Sequence variants of an antibody Fv at an acidic, partly hydrophobic site on a DUF1877 domain-containing protein

The target was a DUF1877 domain-containing protein from Betaproteobacteria. The site posed a mixed chemical problem. Most of it was helical surface on which aspartate and glutamate side chains alternated with hydrophobic ones, and a short strand and nearby loops added an aromatic residue, a glycine and a lysine. A binder therefore had to answer negative charge and cover greasy surface at the same time, often with neighboring residues. The structures and the binding outcomes reported here are all computed estimates, and only experiments could confirm them.

Target sequence: MGMLVNVVVADPEDAGAIIESPKPIEEEWKGFESRGLDQAKFAMLHALLTGELFDEAMSDCGPVYAASEEGPWLMKLPDETVQQLARLDEDALDRVGEELAATEEFEADGWPSDAVMGFVNDLADLAGVARAQGRAMFVWMAADA

The binder was an antibody Fv, with a heavy chain variable domain (HC) and a light chain variable domain (LC). Residues are numbered sequentially along each chain as shown, not by an antibody numbering scheme.

Starting binder: VH: QVQLQQSGPELVRPGASVKMSCKASGYTFTSYSIHWVKQRPGQALEWIGMIRHYSFAKTLNQKFRGKATLNVDKSSNTAYMQLSSLTSEDSAVYYCARSLYPIKYWGQGTTLTVSS VL: DIQMTQSPASLSASVGETVTITCRASENDNIPFTWYQQKQGKSPQLLVYNGDILYEGVPSRFSGSGSGTQFSLKINSLQPEDFGGYFCQHYWGFLFTFGGGTKLEVK

Predicted structure:
């Protein structure tokens, strides 16, 4: 069961174009592709970074917009998460990655810990770009063909 | 502690291929991407491309499509770059470098000399 | 694609002088520049990132400045160990672009 994911940097007003895109990273938006990510995984990351309870973090990682009942879906990554990721040094990112890898959200889906750490590192690099440009990060999700 | 150890100098003839390596230590190899950079004598550094963490997805500078091929071997914590159809324009020092920004961990470089 | 123009290409200066090296991007994407020192035969050494943040252990006589399309590296009170190569880097979403480099020679 796969969800194709594009994490991209964009102006907030681009949300409509992003959700209608067949694959945002093949168009004008810079970012990276991943698989098997969902709102709950980003909410867990947000909770680890902010100290919020998971339910509050889920709310902050919403709303999730849908183009149709069958996708694609779009969420905006909370600005606080973007800023934290952009400012953390490698030791802090490694600790966040290790903690995230140990969560039920990732373990239940069988993520190897090095994959979780790599995901956090890719987010951090992209967050640095988003912060420098004063732009947002979006998570586009589609059913994997 | 983080170290990128590159393979030794290469002297090759035009038209040949060469494969150089970048062995990583002191960190979790598959959690960080590897970039490759070319520097001809007296000239600017030129980005060749990157190979991404555990997924091993690749991004190449368009100028190096068909010239450079990037690979990794997880079991040996080693990144590889192969250069094909060598010409004198390929004579350069080649560096590997590890993510994240700001890039601060570089290999010592591999000197390639293409000589008839 | 962003093109980087670095000036001067070479520079001669005496110990104790102040020098400035400049990079200009062809477009403004609000990404600040990174600066490296490269001694002959050695790999690059990070000096400044995010335009003006000095890397750990780099002497305070180095400083970065600039905004938009133009960034500069300044070396106050040049020391004998400062001669060598210098270049700027622009980094965007996993992609690198480099300035043409500056050769700094001590008279």
């Amino acid at each position: 069961m796969g969800m194709l994911v594009n994490v991209v940097v964009a102006d907030p007003e681009d949300a409509g174009a992003i959700i209608e895109s067949p694959k945002p990273i093949e168009e004008e938006w810079k970012g990276f592709e991943s698989r098997g990510l969902d709102q709950a995984k980003f909410a867990m990351l947000h909770a680890l970074l902010t100290g919020e309870l998971f339910d509050e973090a889920m709310s902050d990682c919403g709303p999730v917009y849908a183009a149709s009942e069958e996708g694609p879906w779009l969420m905006k990554l909370p600005d606080e998460t973007v800023q934290q990721l952009a400012r953390l040094d490698e030791d802090a990112l490694d600790r966040v990655g290790e903690e995230l890898a140990a969560t039920e959200e990732f373990e239940a889906d069988g993520w190897p810990s090095d994959a979780v750490m790599g995901f956090v590192n890719d987010l951090a690099d992209l967050a640095g770009v988003a912060r420098a440009q004063g732009r947002a990060m979006f998570v586009w999700m589609a059913a994997d063909a | 502690q983080v170290q990128l150890q590159q393979s030794g100098p290469e002297l090759v003839r035009p038209g040949a291929s060469v494969k150089m390596s970048c062995k990583a230590s002191g960190y979790t190899f598959t959690s960080y991407s590897i970039h490759w950079v070319k520097q001809r004598p007296g000239q600017a550094l030129e980005w060749i491309g990157m190979i991404r963490h555990y997924s091993f997805a690749k991004t190449l500078n368009q100028k190096f499509r068909g010239k450079a091929t990037l690979n990794v071997d997880k079991s040996s914590n080693t990144a590889y770059m192969q250069l094909s159809s060598l010409t004198s324009e390929d004579s350069a020092v080649y560096y590997c470098a590890r993510s994240l920004y700001p890039i601060k961990y570089w290999g010592q470089g591999t000197t390639l000399t293409v000589s008839s | 694609d962003i093109q980087m123009t670095q000036s001067p290409a070479s520079l001669s200066a005496s110990v104790g002088e102040t020098v400035t090296i400049t990079c200009r991007a062809s477009e403004n994407d609000n990404i600040p520049f990174t600066w490296y020192q490269q001694k002959q035969g050695k790999s690059p050494q990070l000096l400044v990132y995010n335009g003006d943040i000095l890397y750990e252990g780099v002497p305070s006589r180095f400083s970065g400045s600039g905004s938009g399309t133009q960034f500069s590296l300044k070396i106050n009170s040049l020391q004998p160990e400062d001669f060598g190569g210098y270049f700027c880097q622009h980094y965007w979403g996993f992609l690198f672009t480099f300035g043409g480099g500056t050769k700094l020679e001590v008279k």

In the starting model, HC R98 and HC K104 formed salt bridges with target E90, HC R52 formed one with target D122, and LC I31, W92 and F94 covered the more hydrophobic part of the site. This design was the first reference. A variant replaced it only when it ranked higher.

1. Variant HC Y54W + LC N30L. HC Y54, in CDR-H2, packed on target A115. LC N30, in CDR-L1, came only marginally near A132 and Q133. If the starting binder was edited by these two mutations, it was predicted to bind the target more strongly, and both were carried forward. W54 packed on A115, G118 and D122, and L30 packed on Q133. LC W92 also gained V9 and L126 while giving up Q133. The larger aromatic ring of tryptophan probably covered more of the helix surface, but the pair does not show how much each mutation contributed.

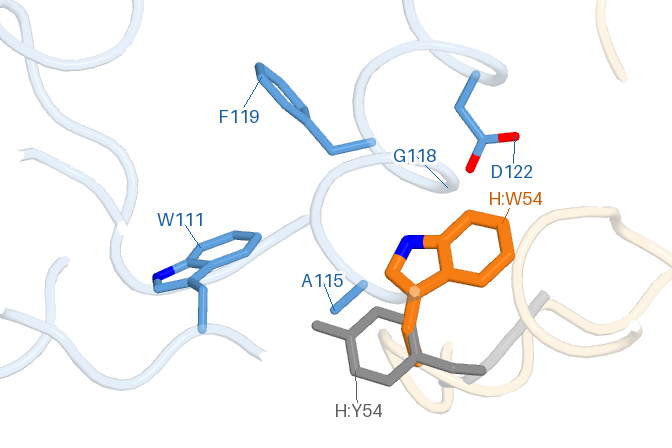
HC Y54W, with the old side chain in gray, the new one in orange and target residues W111, A115, G118, F119 and D122 in blue. Here and below, any dashes link polar atoms that lie close in one sampled model; the description keeps to bonds found in a majority of the models.

2. Variant HC L100Y + LC L30I. HC L100, in CDR-H3, packed on target N121 and D125, and LC L30 packed on Q133. With both mutations applied, binding to the target was presumably reduced, by a large margin, and the reference was kept. The model did not place the variant reliably, so its new contacts cannot be read. Tyrosine is bulkier and more polar than leucine and may have fitted poorly at HC 100, but this remains a guess.

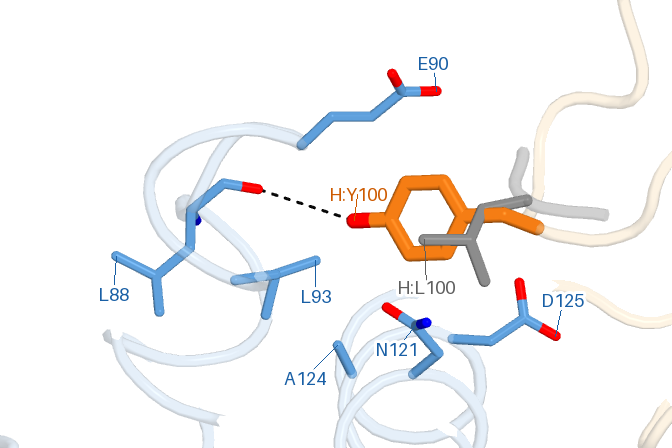
HC L100Y, with target residues L88, E90, L93, N121, A124 and D125.

3. Variant HC S31T + HC A57G. HC S31, in CDR-H1, packed on target M117, and its backbone hydrogen-bonded to N121. HC A57, in CDR-H2, lay at the margin near E33. Making these mutations in the reference was predicted to send binding up, and both were carried forward. T31 kept the backbone hydrogen bond and the M117 contact and also packed on D114, whereas G57 had no lasting contact. The extra methyl group of threonine may have helped, although the effect of G57 was not separated from it.

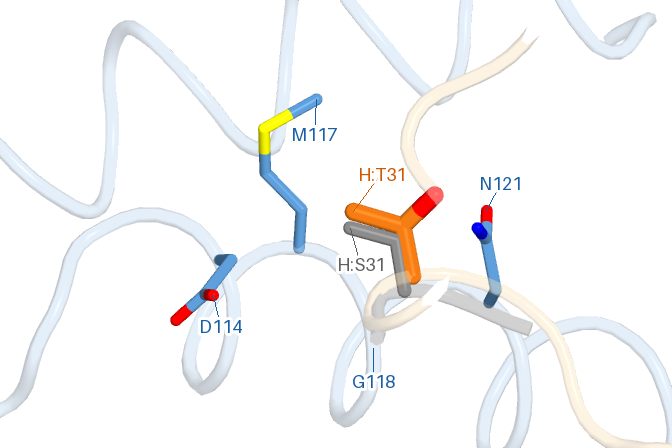
HC S31T, with target residues D114, M117, G118 and N121.

4. Variant HC Y32R + HC W54L. HC Y32, in CDR-H1, packed on target E90 and hydrogen-bonded to D94. By this stage HC W54 packed across F32, S34, W111, A115, G118, F119 and D122 of the target, with hydrogen bonds to D122 and to the backbone of G118. After Y32R + W54L, the predicted affinity for the target was lower, and the reference stood. R32 formed salt bridges with both E90 and D94, but L54 retained only A115. The new charge pairs apparently did not make up for the lost aromatic surface.

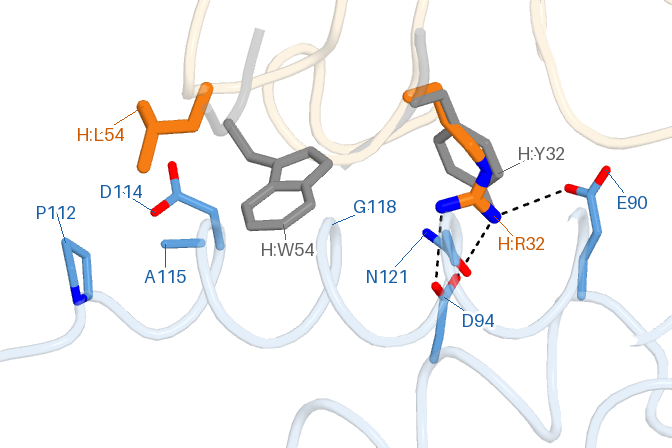
HC W54L and HC Y32R, with target residues E90, D94, P112, D114, A115, G118 and N121.

5. Variant HC S55D + LC F94D. HC S55, in CDR-H2, was only loosely near target E33. LC F94, in CDR-L3, packed on G31 and L126. If the reference was edited by S55D + F94D, it was predicted to bind the target much less strongly, so neither mutation was kept. Neither new aspartate held a stable contact, and HC R52 lost its packing on F32 and D122. Both mutations put negative charge close to an already acidic surface, and F94D also removed an aromatic ring, so repulsion and lost hydrophobic cover are both plausible causes.

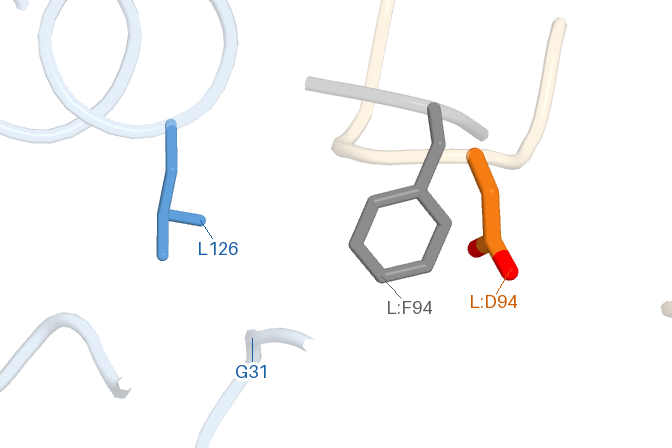
LC F94D, with target residues G31 and L126.

6. Variant HC T30R + HC R98F. HC T30, in CDR-H1, packed on and hydrogen-bonded to target D114. HC R98, in CDR-H3, formed a salt bridge with E90. With these mutations applied, binding to the target was presumably reduced, again by a large margin, and the reference was unchanged. The predicted complex was too uncertain for its contacts to be interpreted. Phenylalanine cannot supply the positive charge that had faced E90, which may account for part of the loss, but the contribution of R30 is unknown.

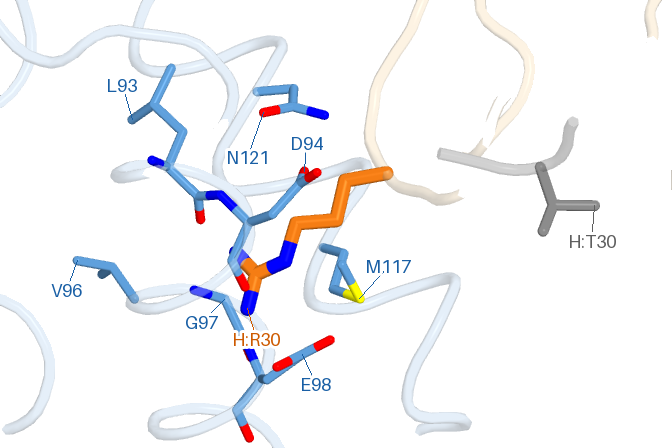
HC T30R laid onto the earlier design's pose, with target residues L93, D94, V96, G97, E98, M117 and N121.

7. Variant HC K104R + LC D29G. HC K104, in CDR-H3, formed a salt bridge with target E90. The backbone of LC D29, in CDR-L1, hydrogen-bonded to Q133. Making this pair of mutations in the reference was predicted to send binding down sharply, and neither was carried forward. R104 kept the salt bridge with E90, while G29 was left only loosely near Q133. LC F94 shifted onto F32, D122 and D125. The lost hydrogen bond is consistent with a decline, but the contacts do not explain its size.

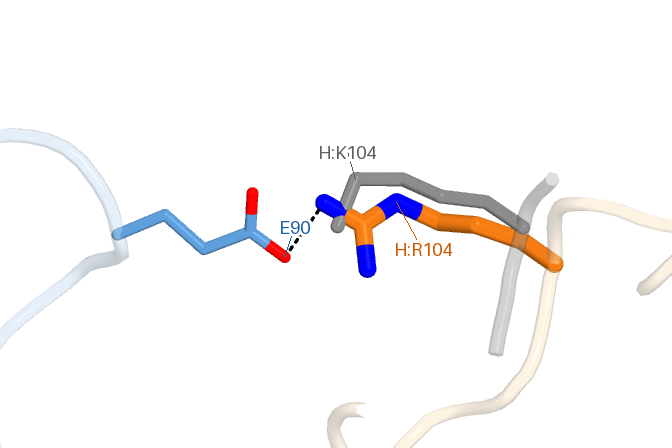
HC K104R, with target residue E90.

8. Variant HC R52M + HC L100I + LC Y91R. HC R52, in CDR-H2, packed on target F32 and D122 and formed a salt bridge with D122. HC L100 packed on N121 and D125. LC Y91, in CDR-L3, packed on and hydrogen-bonded to D125. After the three mutations, the predicted affinity for the target was lower, and the reference stayed in place. M52 kept the packing but not the salt bridge, and I100 held its neighbors and added E90. R91 formed a salt bridge with D125, while LC W92 lost V9, L126 and V129. The missing positive charge opposite D122 may have mattered, though three simultaneous changes leave this open.

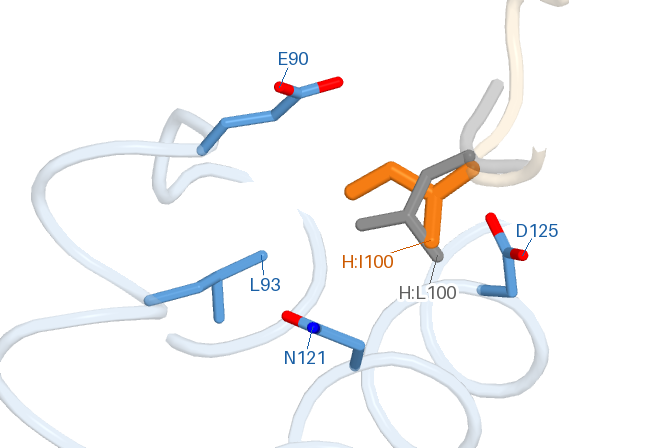
HC L100I, with target residues E90, L93, N121 and D125.

9. Variant HC W54L + LC I31P. HC W54 had the broad contacts described in paragraph 4, and LC I31, in CDR-L1, packed on target V129 and Q133. If the reference was edited by W54L + I31P, it was predicted to bind the target less strongly, and it was not replaced. L54 again packed only on A115, and P31 sat loosely near V129, A132 and Q133. Leucine is smaller than tryptophan and has no aromatic ring, which fits the lost coverage, although P31 may also have contributed.

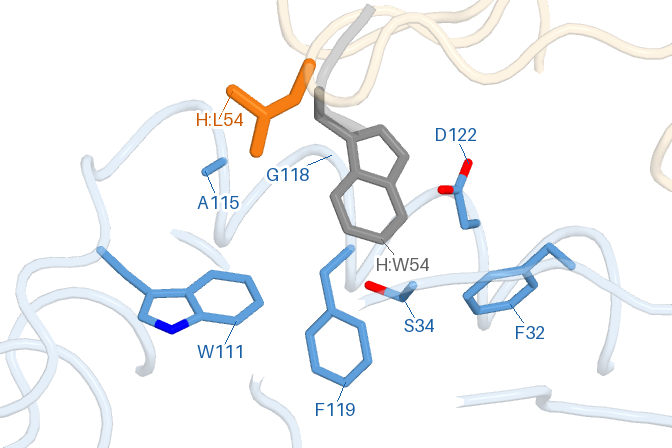
HC W54L, with target residues F32, S34, W111, A115, G118, F119 and D122.

10. Variant HC T28R + LC G93R. HC T28, in CDR-H1, was marginally near target D114, and LC G93, in CDR-L3, was marginally near D125 and V129. With both arginines in place, binding to the target was presumably much reduced, and the reference was retained. R28 formed a salt bridge with E98 and packed on M117. R93 lay loosely near K30 and G31, and HC R52 lost its packing on F32 and D122. Like charges at R93 and K30 may have been unfavorable, but the pair does not isolate that effect.

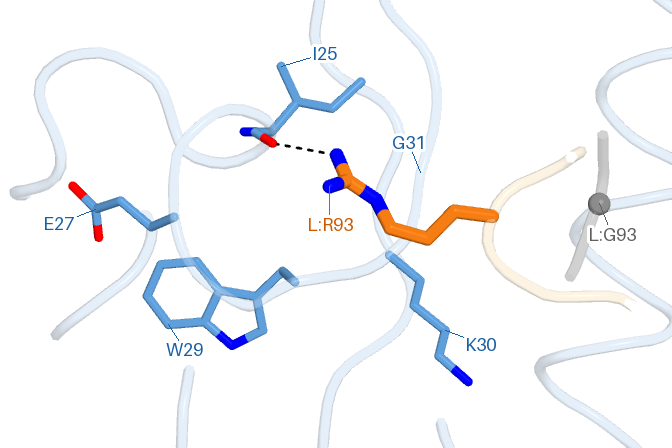
LC G93R, with the old binder laid onto the new pose and target residues I25, E27, W29, K30 and G31.

11. Variant HC W54Y + HC Y101I + LC Y91N. HC W54 still spanned the F32-to-D122 surface. The backbone of HC Y101, in CDR-H3, hydrogen-bonded to target D125, and LC Y91 packed on and hydrogen-bonded to the same residue. Making these mutations in the reference was predicted to send binding down by a large margin, and none was adopted. Y54 retained only A115, and N91 had no lasting contact. I101 kept the backbone hydrogen bond and added packing on D125. The loss of aromatic surface at HC 54 and LC 91 is a likely contributor.

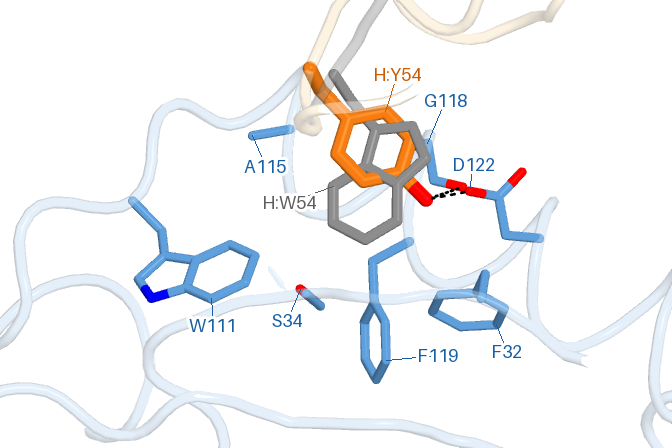
HC W54Y, with target residues F32, S34, W111, A115, G118, F119 and D122.

12. Variant HC W54Y + LC I31A. HC W54 had the same broad contacts, and LC I31 packed on target V129 and Q133. After W54Y + I31A, the predicted affinity for the target was far lower, and the reference remained. Y54 packed on A115 and G118 only, while A31 was marginally near Q133. Both replacements were smaller than the residues they displaced, which probably left hydrophobic surface less well covered.

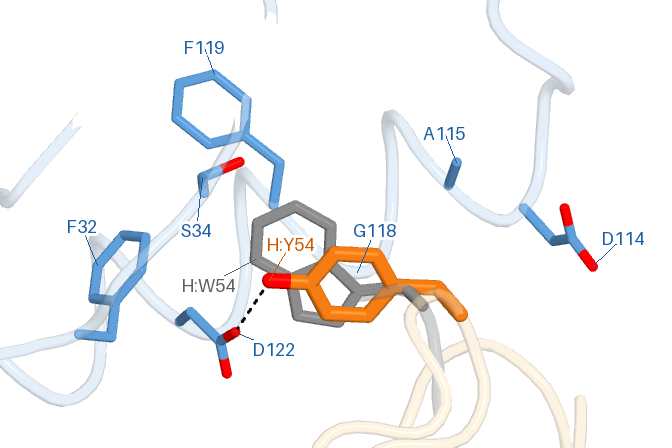
HC W54Y, with target residues F32, S34, D114, A115, G118, F119 and D122.

13. Variant HC T31A + LC L30I + LC F94L. HC T31 packed on target D114 and M117, with its backbone hydrogen-bonded to N121. LC L30 packed on Q133, and LC F94 on G31 and L126. If the reference was edited by these three mutations, it was predicted to bind the target less strongly, and it was kept. A31 retained M117 and the backbone hydrogen bond but lost D114. I30 had no lasting contact, and L94 moved to D125. LC D29 gained a salt bridge with R135, while LC Y91 lost its hydrogen bond to D125. Several small losses may have added up, and no single one can be blamed.

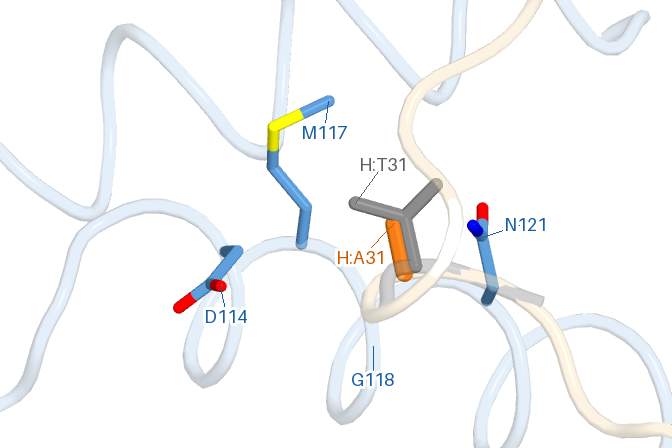
HC T31A, with target residues D114, M117, G118 and N121.

14. Variant HC Y32F + LC F94M. HC Y32 packed on target E90 and hydrogen-bonded to D94, and LC F94 packed on G31 and L126. With both mutations applied, binding to the target was presumably reduced, and the reference was not replaced. The new HC phenylalanine still packed on E90 but lost the hydrogen bond to D94, as expected without the tyrosine hydroxyl. M94 packed on target F32 instead of G31 and L126, and LC W92 lost L126 and its hydrogen bond to Q133.

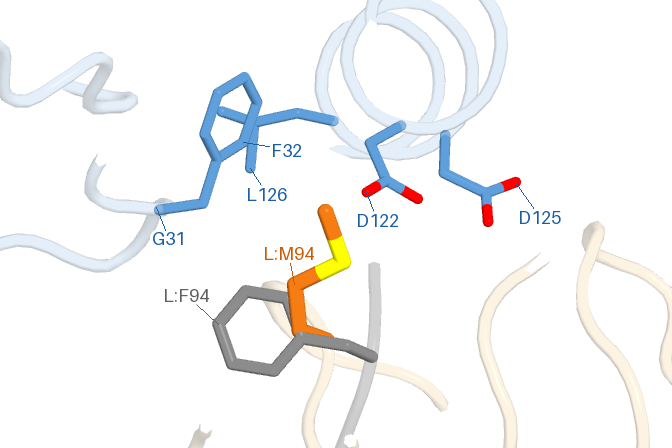
LC F94M, with target residues G31, F32, D122, D125 and L126.

15. Variant HC T30L + HC T31S + HC S55T. HC T30 packed on and hydrogen-bonded to target D114. HC T31 packed on D114 and M117 and made its backbone hydrogen bond to N121. HC S55 was loosely near E33. Making these mutations in the reference was predicted to send binding up, and all three were carried forward, which returned HC 31 to its starting serine. L30 packed on D114 without the hydrogen bond. The S31 side chain hydrogen-bonded to the D114 backbone, and the M117 and N121 contacts remained. T55 stayed marginal, near E33 and S34. The new hydrogen bond from S31 may have offset the one lost at HC 30.

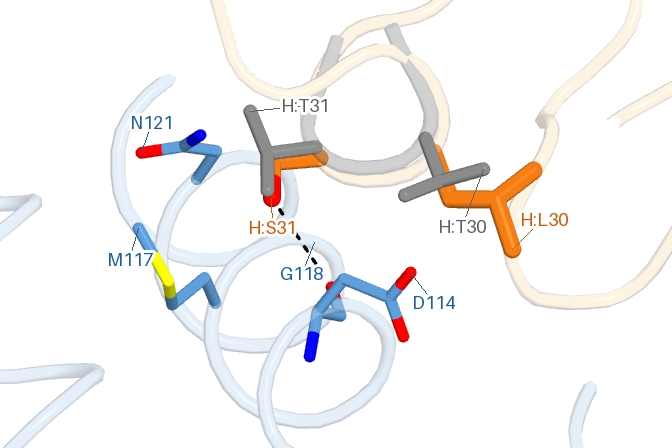
HC T31S and HC T30L, with target residues D114, M117, G118 and N121.

16. Variant HC R52N + HC Y101N. HC R52 packed on target F32 and D122 and formed a salt bridge with D122. The backbone of HC Y101 hydrogen-bonded to D125. After R52N + Y101N, the predicted affinity for the target was far lower, and the reference stood. N52 kept a hydrogen bond to D122 but not the salt bridge or the packing, and N101 kept the backbone hydrogen bond. HC W54 also lost F32 and S34. Asparagine is shorter than arginine and uncharged, so it was probably a weaker partner for D122.

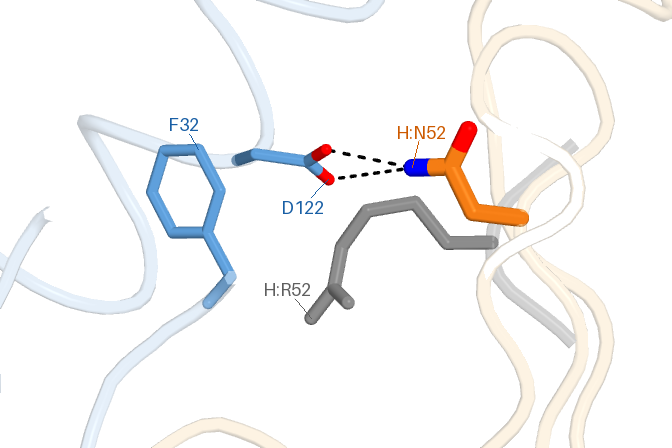
HC R52N, with target residues F32 and D122.

The best design overall was therefore the variant from paragraph 15. Relative to the starting binder it carried HC T30L, Y54W, S55T and A57G, together with LC N30L, and it was predicted to bind far more strongly.

Final binder: VH: QVQLQQSGPELVRPGASVKMSCKASGYTFLSYSIHWVKQRPGQALEWIGMIRHWTFGKTLNQKFRGKATLNVDKSSNTAYMQLSSLTSEDSAVYYCARSLYPIKYWGQGTTLTVSS VL: DIQMTQSPASLSASVGETVTITCRASENDLIPFTWYQQKQGKSPQLLVYNGDILYEGVPSRFSGSGSGTQFSLKINSLQPEDFGGYFCQHYWGFLFTFGGGTKLEVK

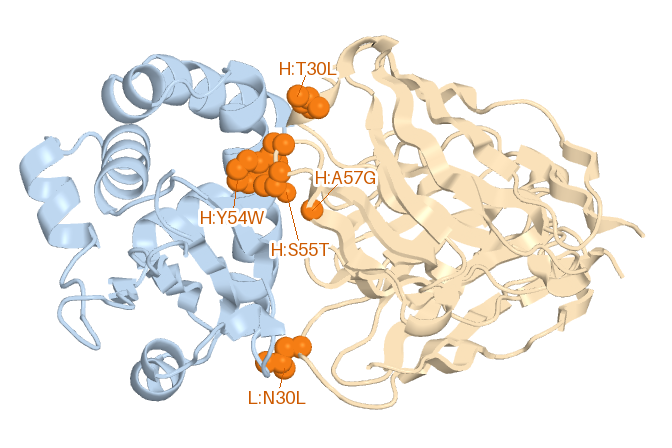
The whole final complex, with the target in pale blue, the binder in pale orange and the side chains that differ from the start as orange spheres.

The predictions favored a binder that paired positive charge with broad aromatic cover. HC 54 gave the most consistent signal: tryptophan spanned the surface from F32 to D122, and every variant that replaced it with leucine or tyrosine ranked lower, though always alongside another mutation. HC 52 favored arginine, which both packed and met the charge of D122. Methionine kept the packing and asparagine kept a hydrogen bond, yet neither variant held up. Basic residues at HC 98 and HC 104 faced E90, but their separate contributions were not resolved.

Around D114 and N121, HC 31 favored a small hydroxyl residue, serine or threonine, and HC 30 accepted leucine. Tyrosine at HC 32 both packed on E90 and hydrogen-bonded to D94. Leucine at HC 100 was not improved on by tyrosine or isoleucine in the combinations tested.

On the light chain, position 94 favored phenylalanine over aspartate, leucine and methionine. Tyrosine at LC 91, isoleucine at LC 31 and leucine at LC 30 also looked worth keeping, with the same caution about combined mutations.

The predictions advised against adding negative charge near this acidic surface and against trimming the large hydrophobic side chains. They also gave no support for scattering extra arginines: new salt bridges formed at HC 28, HC 32 and LC 91, yet none of those variants ranked higher. Charge appeared useful where it came with good packing, not as a substitute for it.